# A Three-Helix Minibinder Against Phosphatase NudJ

The surface that this minibinder covered on phosphatase NudJ, from Aeromonadales, consisted mostly of loops. It included a nonpolar stretch near the N-terminus, exposed aromatic side chains and a cluster of acidic residues.

Target sequence: MFRRKIKMSERFKPFATVALIIEHEGRFLMVEEKNEFGATVFGMPSGHIDAKEGIIEAALREGYEETGCEIELTALTGIYDYVKDYETIFRFCFAAKLKQVPETFKPHDPDGEILAVRFYSKEEIFNQKEAWRTRLVGLCMNDYLNHQAFPLSIIEKVVP

Starting binder, 89 residues: MSDDELFIAMLRKQGQEIEEVREMVRGAGSPPDFREGHHQLKRMHYRVLYLHERYRKTGDLALVEEGKRVFEEFMRRAEELKARIRAAQ

This is the structural model for those sequences.
């Protein structure tokens, strides 16, 4: 009986996610939240791709939701394959710019998880590795800082 | 199925349930009580993750039994929350 509750009859379904590296005047926009142990952590604006949207659409929506700002995507910076024993996460990371930098960030936080949104210096990010939401923070930032960039056109939305 | 494989199966099921609940909560307009229910499921998922890590380090079978208890309660709460969300629509 117990094993039937956990037996998966469906095809394994990985999660697809997007993340945004938003640089302004040498600083990077980060989202602060509590992790599962109550500690404050930070990472790039990021989230799941929702039903009926593509990768680009998800990146624009997550940027708006987590920053309260309209953004412009400028490049795909990397695709990351985070494989755990129990799940697989695909992360599509983008470089982006704020169309206007607000005096105060006001995220549209439907999950109720965001504590703060603010710019971090590169030093602040890399001197606080224990506070990274995940190891993807460092990996994505390092690839971006090493000038990894692909044109957005590599992503094609196929329409019926 | 080994006990390690059992932990992995529980964690996989929890991940799928948590994402389904997230979508349902958003579809209902993200009321605070539904959001809190979703957060409680996430905390129970992390509890099972913690128990799995300790089991891998110690081999302590009591951790397997505690993992099963937490997972059963997780599934009960997930179904209850989904039912409440459906009823509110």

Every structure and binding outcome described here was predicted by computer, not measured. Each step made one swap in the incumbent, the best design up to that point.

## The acidic cluster

The first step was R35Q in binder helix 2, where arginine had rested against the target's D111. The swap was computed to be about neutral, and the starting design remained the incumbent. Glutamine still touched D111 and added a hydrogen bond to the backbone of target P110, which may have compensated for the lost arginine.

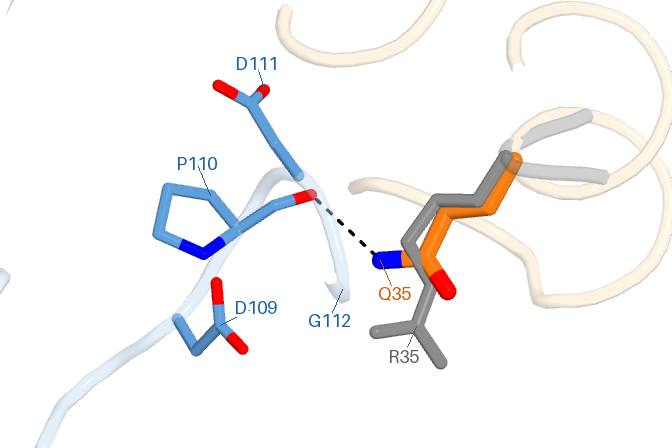
R35Q beside target D109, P110, D111 and G112, with the old side chain gray, the new one orange and target residues blue. Only one of the repeated predictions is pictured each time, with dashes for its possible hydrogen bonds; some don't hold up in repeat predictions, and the text doesn't count them.

R26D reversed a charge in helix 1. The arginine had formed salt bridges with target D50, E65 and D111, touched P110 and lain near the like-charged R61. This variant was expected to be a far weaker binder and was dropped. It could not be placed reliably on the target, plausibly because a short, negative side chain could not replace those bridges and would repel the surrounding carboxylates.

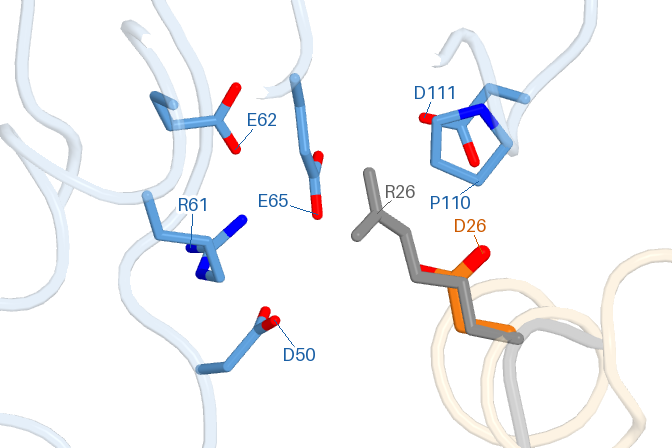
R26D laid onto the earlier design's pose, among target D50, R61, E62, E65, P110 and D111.

In helix 2, H39K replaced a histidine that hydrogen-bonded to the backbone of target D111 and leaned on E113. Predicted binding hardly changed, so the incumbent stood. Lysine kept the E113 contact without the hydrogen bond, while binder E19 lost touch with target H48, and binder R26 with target P110. A positive charge near the acidic loop may have offset these losses.

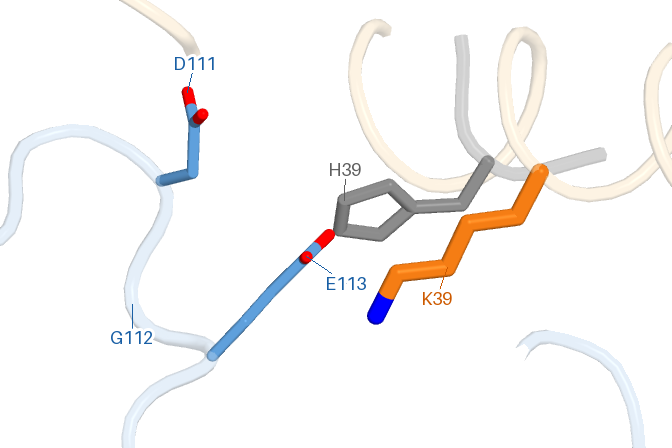
H39K with target D111, G112 and E113.

## The middle of helix 1

G15I put a branched side chain where glycine had only grazed the target's F15. The computed effect was negligible, and glycine stayed. Isoleucine reached target F15, Y86 and E87, but the contacts did not explain why this extra packing brought no gain.

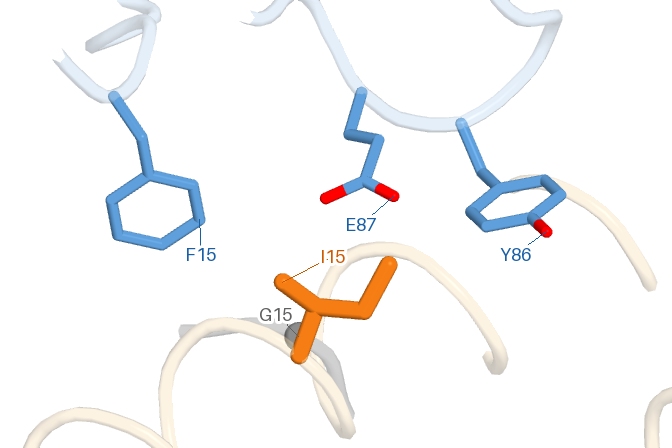
G15I with target F15, Y86 and E87.

Next door, Q16Y replaced a glutamine that hydrogen-bonded to the backbone of target K13. The swap was computed to be favorable, and the variant became the incumbent. Tyrosine preserved that bond and also packed against target K13 and F15. The added ring surface probably outweighed the loss of a hydrogen bond between binder R12 and the backbone of target D85.

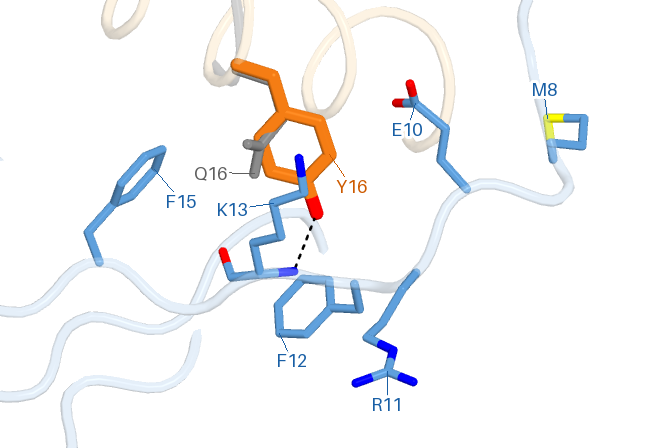
Q16Y with target M8, E10, R11, F12, K13 and F15.

## Helix 2 and the loop around target D111

R35K exchanged the arginine lying against target D111 for another positive residue. The result was expected to be a much weaker binder and was set aside. No dependable binding arrangement emerged. Since neutral glutamine had been tolerated, albeit before Q16Y, shape and hydrogen-bonding geometry seemed to matter more here than charge alone.

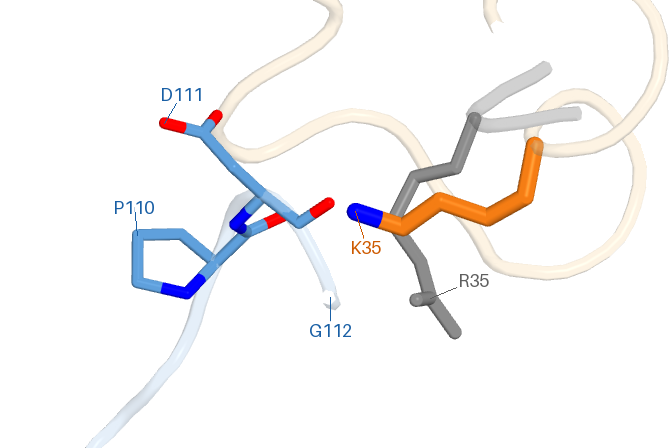
R35K superimposed on the earlier design's pose, near target P110, D111 and G112.

With H39Y, a larger ring took the place of the histidine bonded to the backbone of target D111. This was computed to be strongly unfavorable, so histidine remained. The model left the binder's position uncertain. A rigid tyrosine may have crowded a loop that flexible lysine had been able to accommodate.

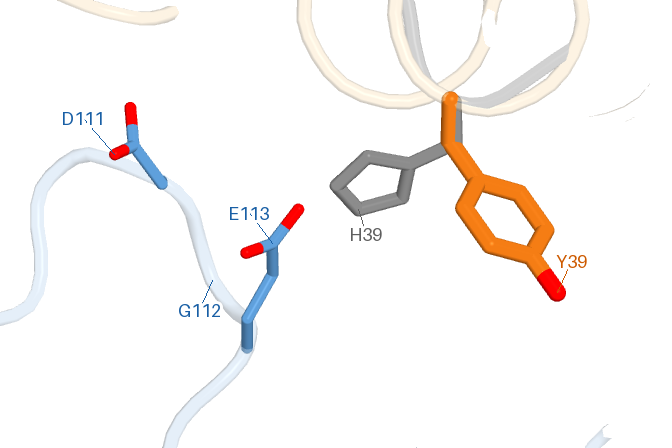
H39Y laid onto the earlier design's pose, beside target D111, G112 and E113.

R35W brought tryptophan to the site where arginine met target D111. The variant, expected to be a far weaker binder, was discarded. It had no trustworthy placement from which to read contacts, though the bulky indole perhaps fitted poorly against this polar loop.

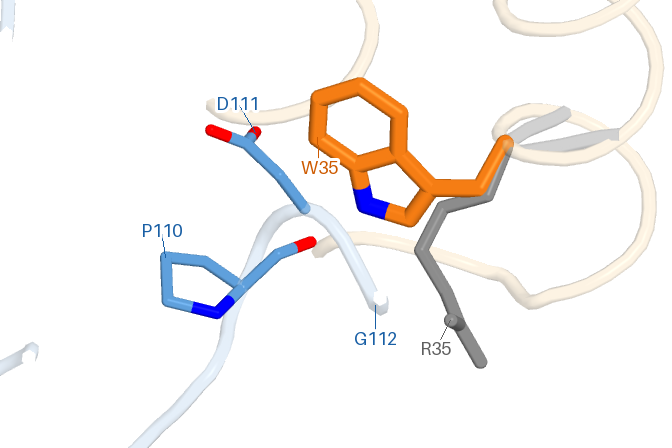
R35W overlaid on the earlier design's pose, with target P110, D111 and G112.

## Along the face of helix 1

E19F replaced a glutamate that sat against the target's F15 and H48. It was computed to be highly favorable and joined Q16Y in the incumbent. Phenylalanine touched the same residues, and binder R22 now lay near the like-charged target R61. The gain likely came from better-matched chemistry: an aromatic ring can pack against other rings without the cost of stripping water from a carboxylate.

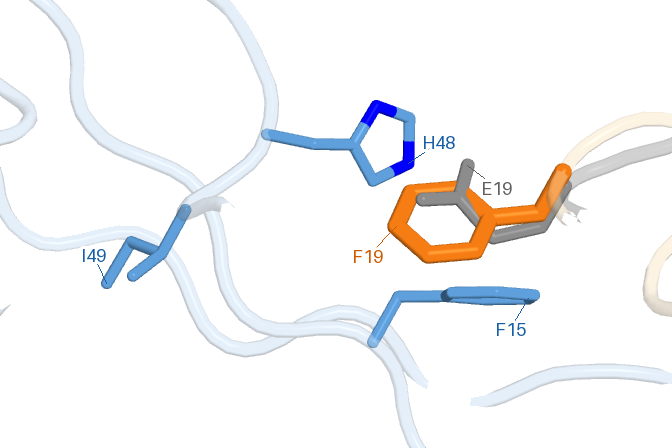
E19F with target F15, H48 and I49.

Toward the start of the helix, I8Y altered an isoleucine packed against target D85 and Y86. This design was expected to be a weaker binder and was not kept. Tyrosine retained the packing and hydrogen-bonded to D85, while binder M1 reached target K7 and binder R12 bonded to the backbone of target Y86. However, binder R56 lost its salt bridge to target D85, possibly a greater cost than the new contacts repaid.

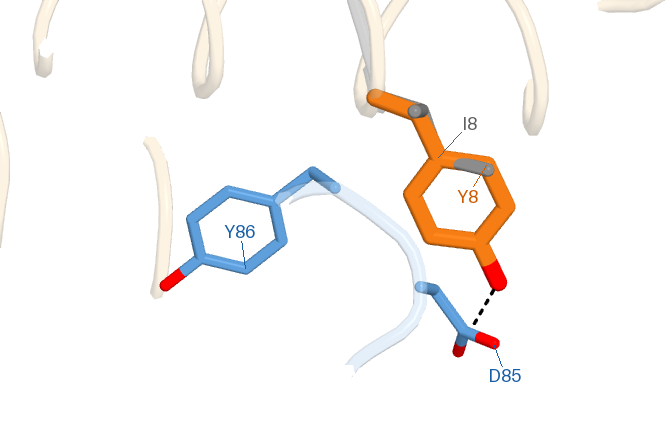
I8Y with target D85 and Y86.

G15Q gave a polar side chain to the position where glycine had barely reached target F15. The swap was computed to be unfavorable, leaving the incumbent unchanged. Glutamine lay against target Y86 and hydrogen-bonded to E87. Because isoleucine had been tolerated, the penalty may have come from confining and desolvating a flexible amide rather than from bulk alone.

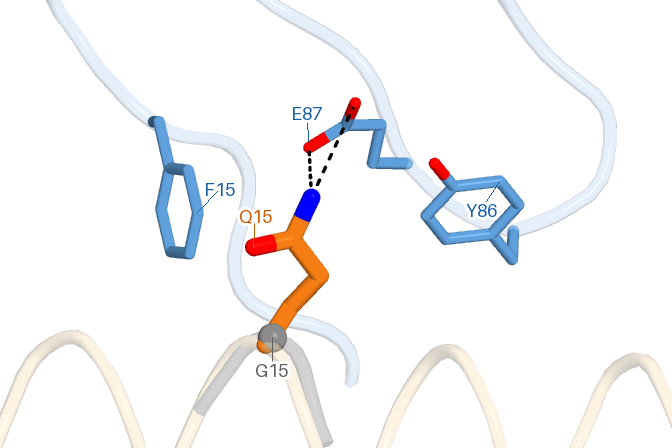
G15Q with target F15, Y86 and E87.

The next step, R26W, removed the arginine that in this incumbent bridged to target E65 and D111, touched P110 and sat near R61. A much weaker binder was expected, and arginine was retained. The complex could not be modelled with confidence. With both an acid and an aromatic faring badly, a long, positive side chain appeared important here.

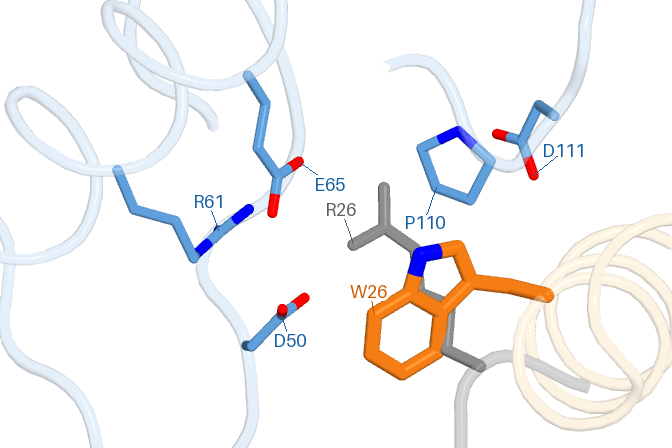
R26W with target D50, R61, E65, P110 and D111.

## The contacts of helices 3 and 2

In helix 3, K68E reversed the charge of a lysine that touched target F2 and lay close to the positive R3. The variant was expected to bind about as well as the incumbent, which stayed. Glutamate kept the F2 contact and removed the like-charge pairing, suggesting that charge mattered little at this spot.

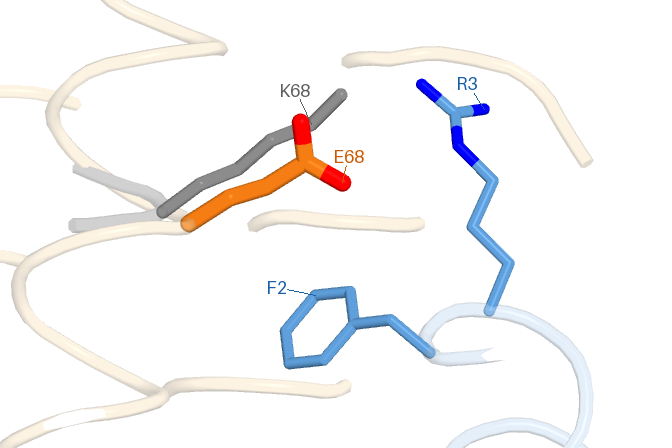
K68E with target F2 and R3.

Back in helix 2, R35D replaced the arginine, which now contacted target D111 and G112. Computed to be very unfavorable, the swap was rejected. The binder found no reliable seat, perhaps because aspartate brought a negative charge next to target D111. Repulsion could not explain the lysine and tryptophan results, however, so the site probably also demanded a particular shape.

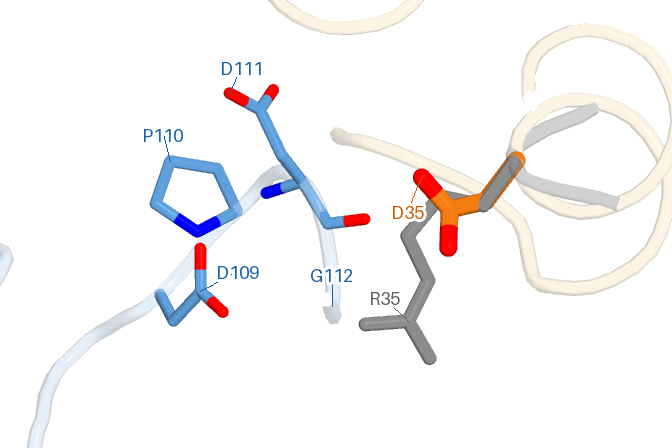
R35D laid onto the earlier design's pose, near target D109, P110, D111 and G112.

## Helix 1 opposite target H48 to A51

F19V put a small, branched residue where the binder's phenylalanine lay against target F15 and H48. The variant was expected to be a weaker binder, so phenylalanine stayed. Valine touched F15 but no longer reached H48. Being nonpolar was apparently not enough, and the position seemed to favor a side chain that spanned both rings.

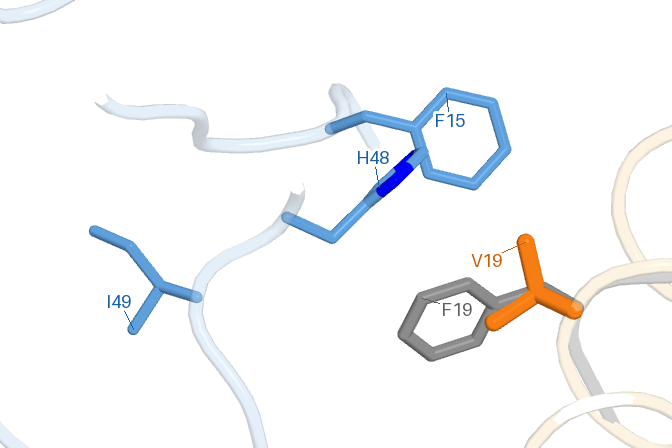
F19V with target F15, H48 and I49.

One helical turn along, E23Q neutralized a glutamate that had only brushed target A51. This swap was computed to be favorable and was carried into the incumbent. Glutamine packed against target D50 and hydrogen-bonded both to it and to the backbone of A51. An amide can donate hydrogen bonds where a carboxylate cannot, which likely let it settle beside an acid that had repelled glutamate.

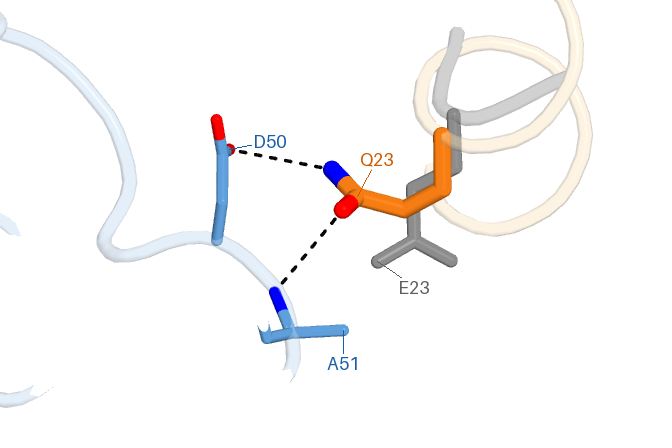
E23Q with target D50 and A51.

## Helix 1 beside target Y86

I8W enlarged the isoleucine resting on target D85 and Y86. Predicted binding was essentially unchanged, and the swap was not adopted. Tryptophan contacted the same residues, so its extra surface apparently added little. Its tolerance also suggested that size alone had not caused the tyrosine penalty.

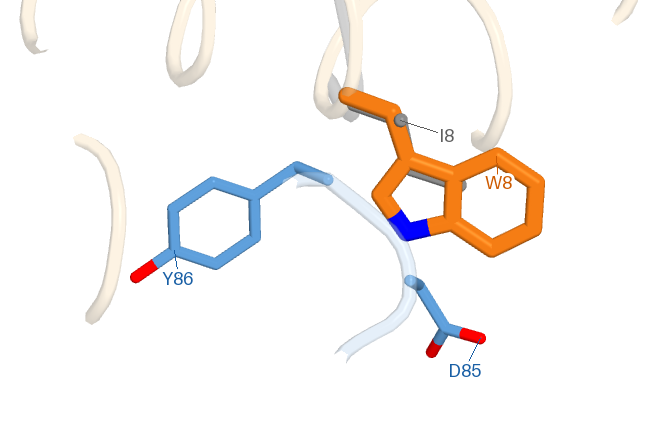
I8W with target D85 and Y86.

R12V shortened an arginine that lay against the target's F12. The swap was computed to be roughly neutral, and the incumbent held. Valine touched target F12 and Y86, which suggested that modest nonpolar packing could stand in for the arginine.

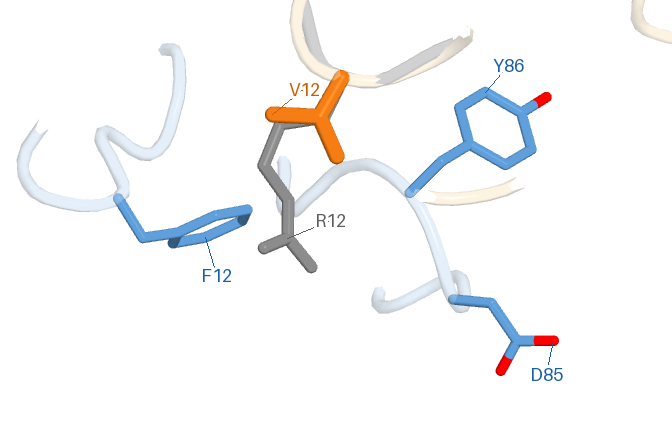
R12V with target F12, D85 and Y86.

## The whole interface

The best design combined Q16Y, E19F and E23Q, all in helix 1. It was expected to be a far stronger binder than the start, and its interface was predicted with confidence.

Final sequence: MSDDELFIAMLRKQGYEIFEVRQMVRGAGSPPDFREGHHQLKRMHYRVLYLHERYRKTGDLALVEEGKRVFEEFMRRAEELKARIRAAQ

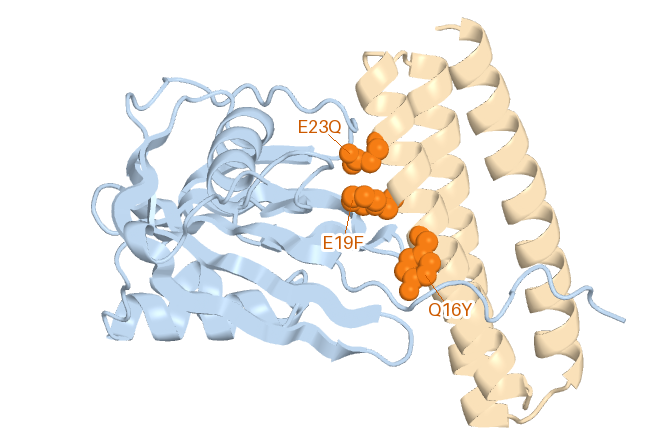
The final complex, with the target pale blue, the binder pale orange and the side chains changed by Q16Y, E19F and E23Q as orange spheres.

The predictions favored aromatic residues at binder positions 16 and 19, with tyrosine against target K13 and F15 and phenylalanine spanning target F15 and H48. At the acidic cluster they favored a neutral hydrogen-bond donor at binder position 23 and arginine at 26, bridging to target D50, E65 and D111. Beside the target's D111 loop, binder position 35 accepted arginine or glutamine and position 39 histidine or lysine, although those alternatives were tested only in the starting design.

Binder L6, M10 and F71 covered target F2 and I6, but were never varied, so their importance remained untested. Binder positions 8, 12, 15 and 68 each tolerated a swap without benefit. The choices computed to be worth avoiding in the binder were an acid at 19, 23, 26 or 35, valine at 19, tryptophan at 26 or 35, lysine at 35 and tyrosine at 39. The predictions also disfavored tyrosine at 8 and glutamine at 15, even though both added hydrogen bonding to the target.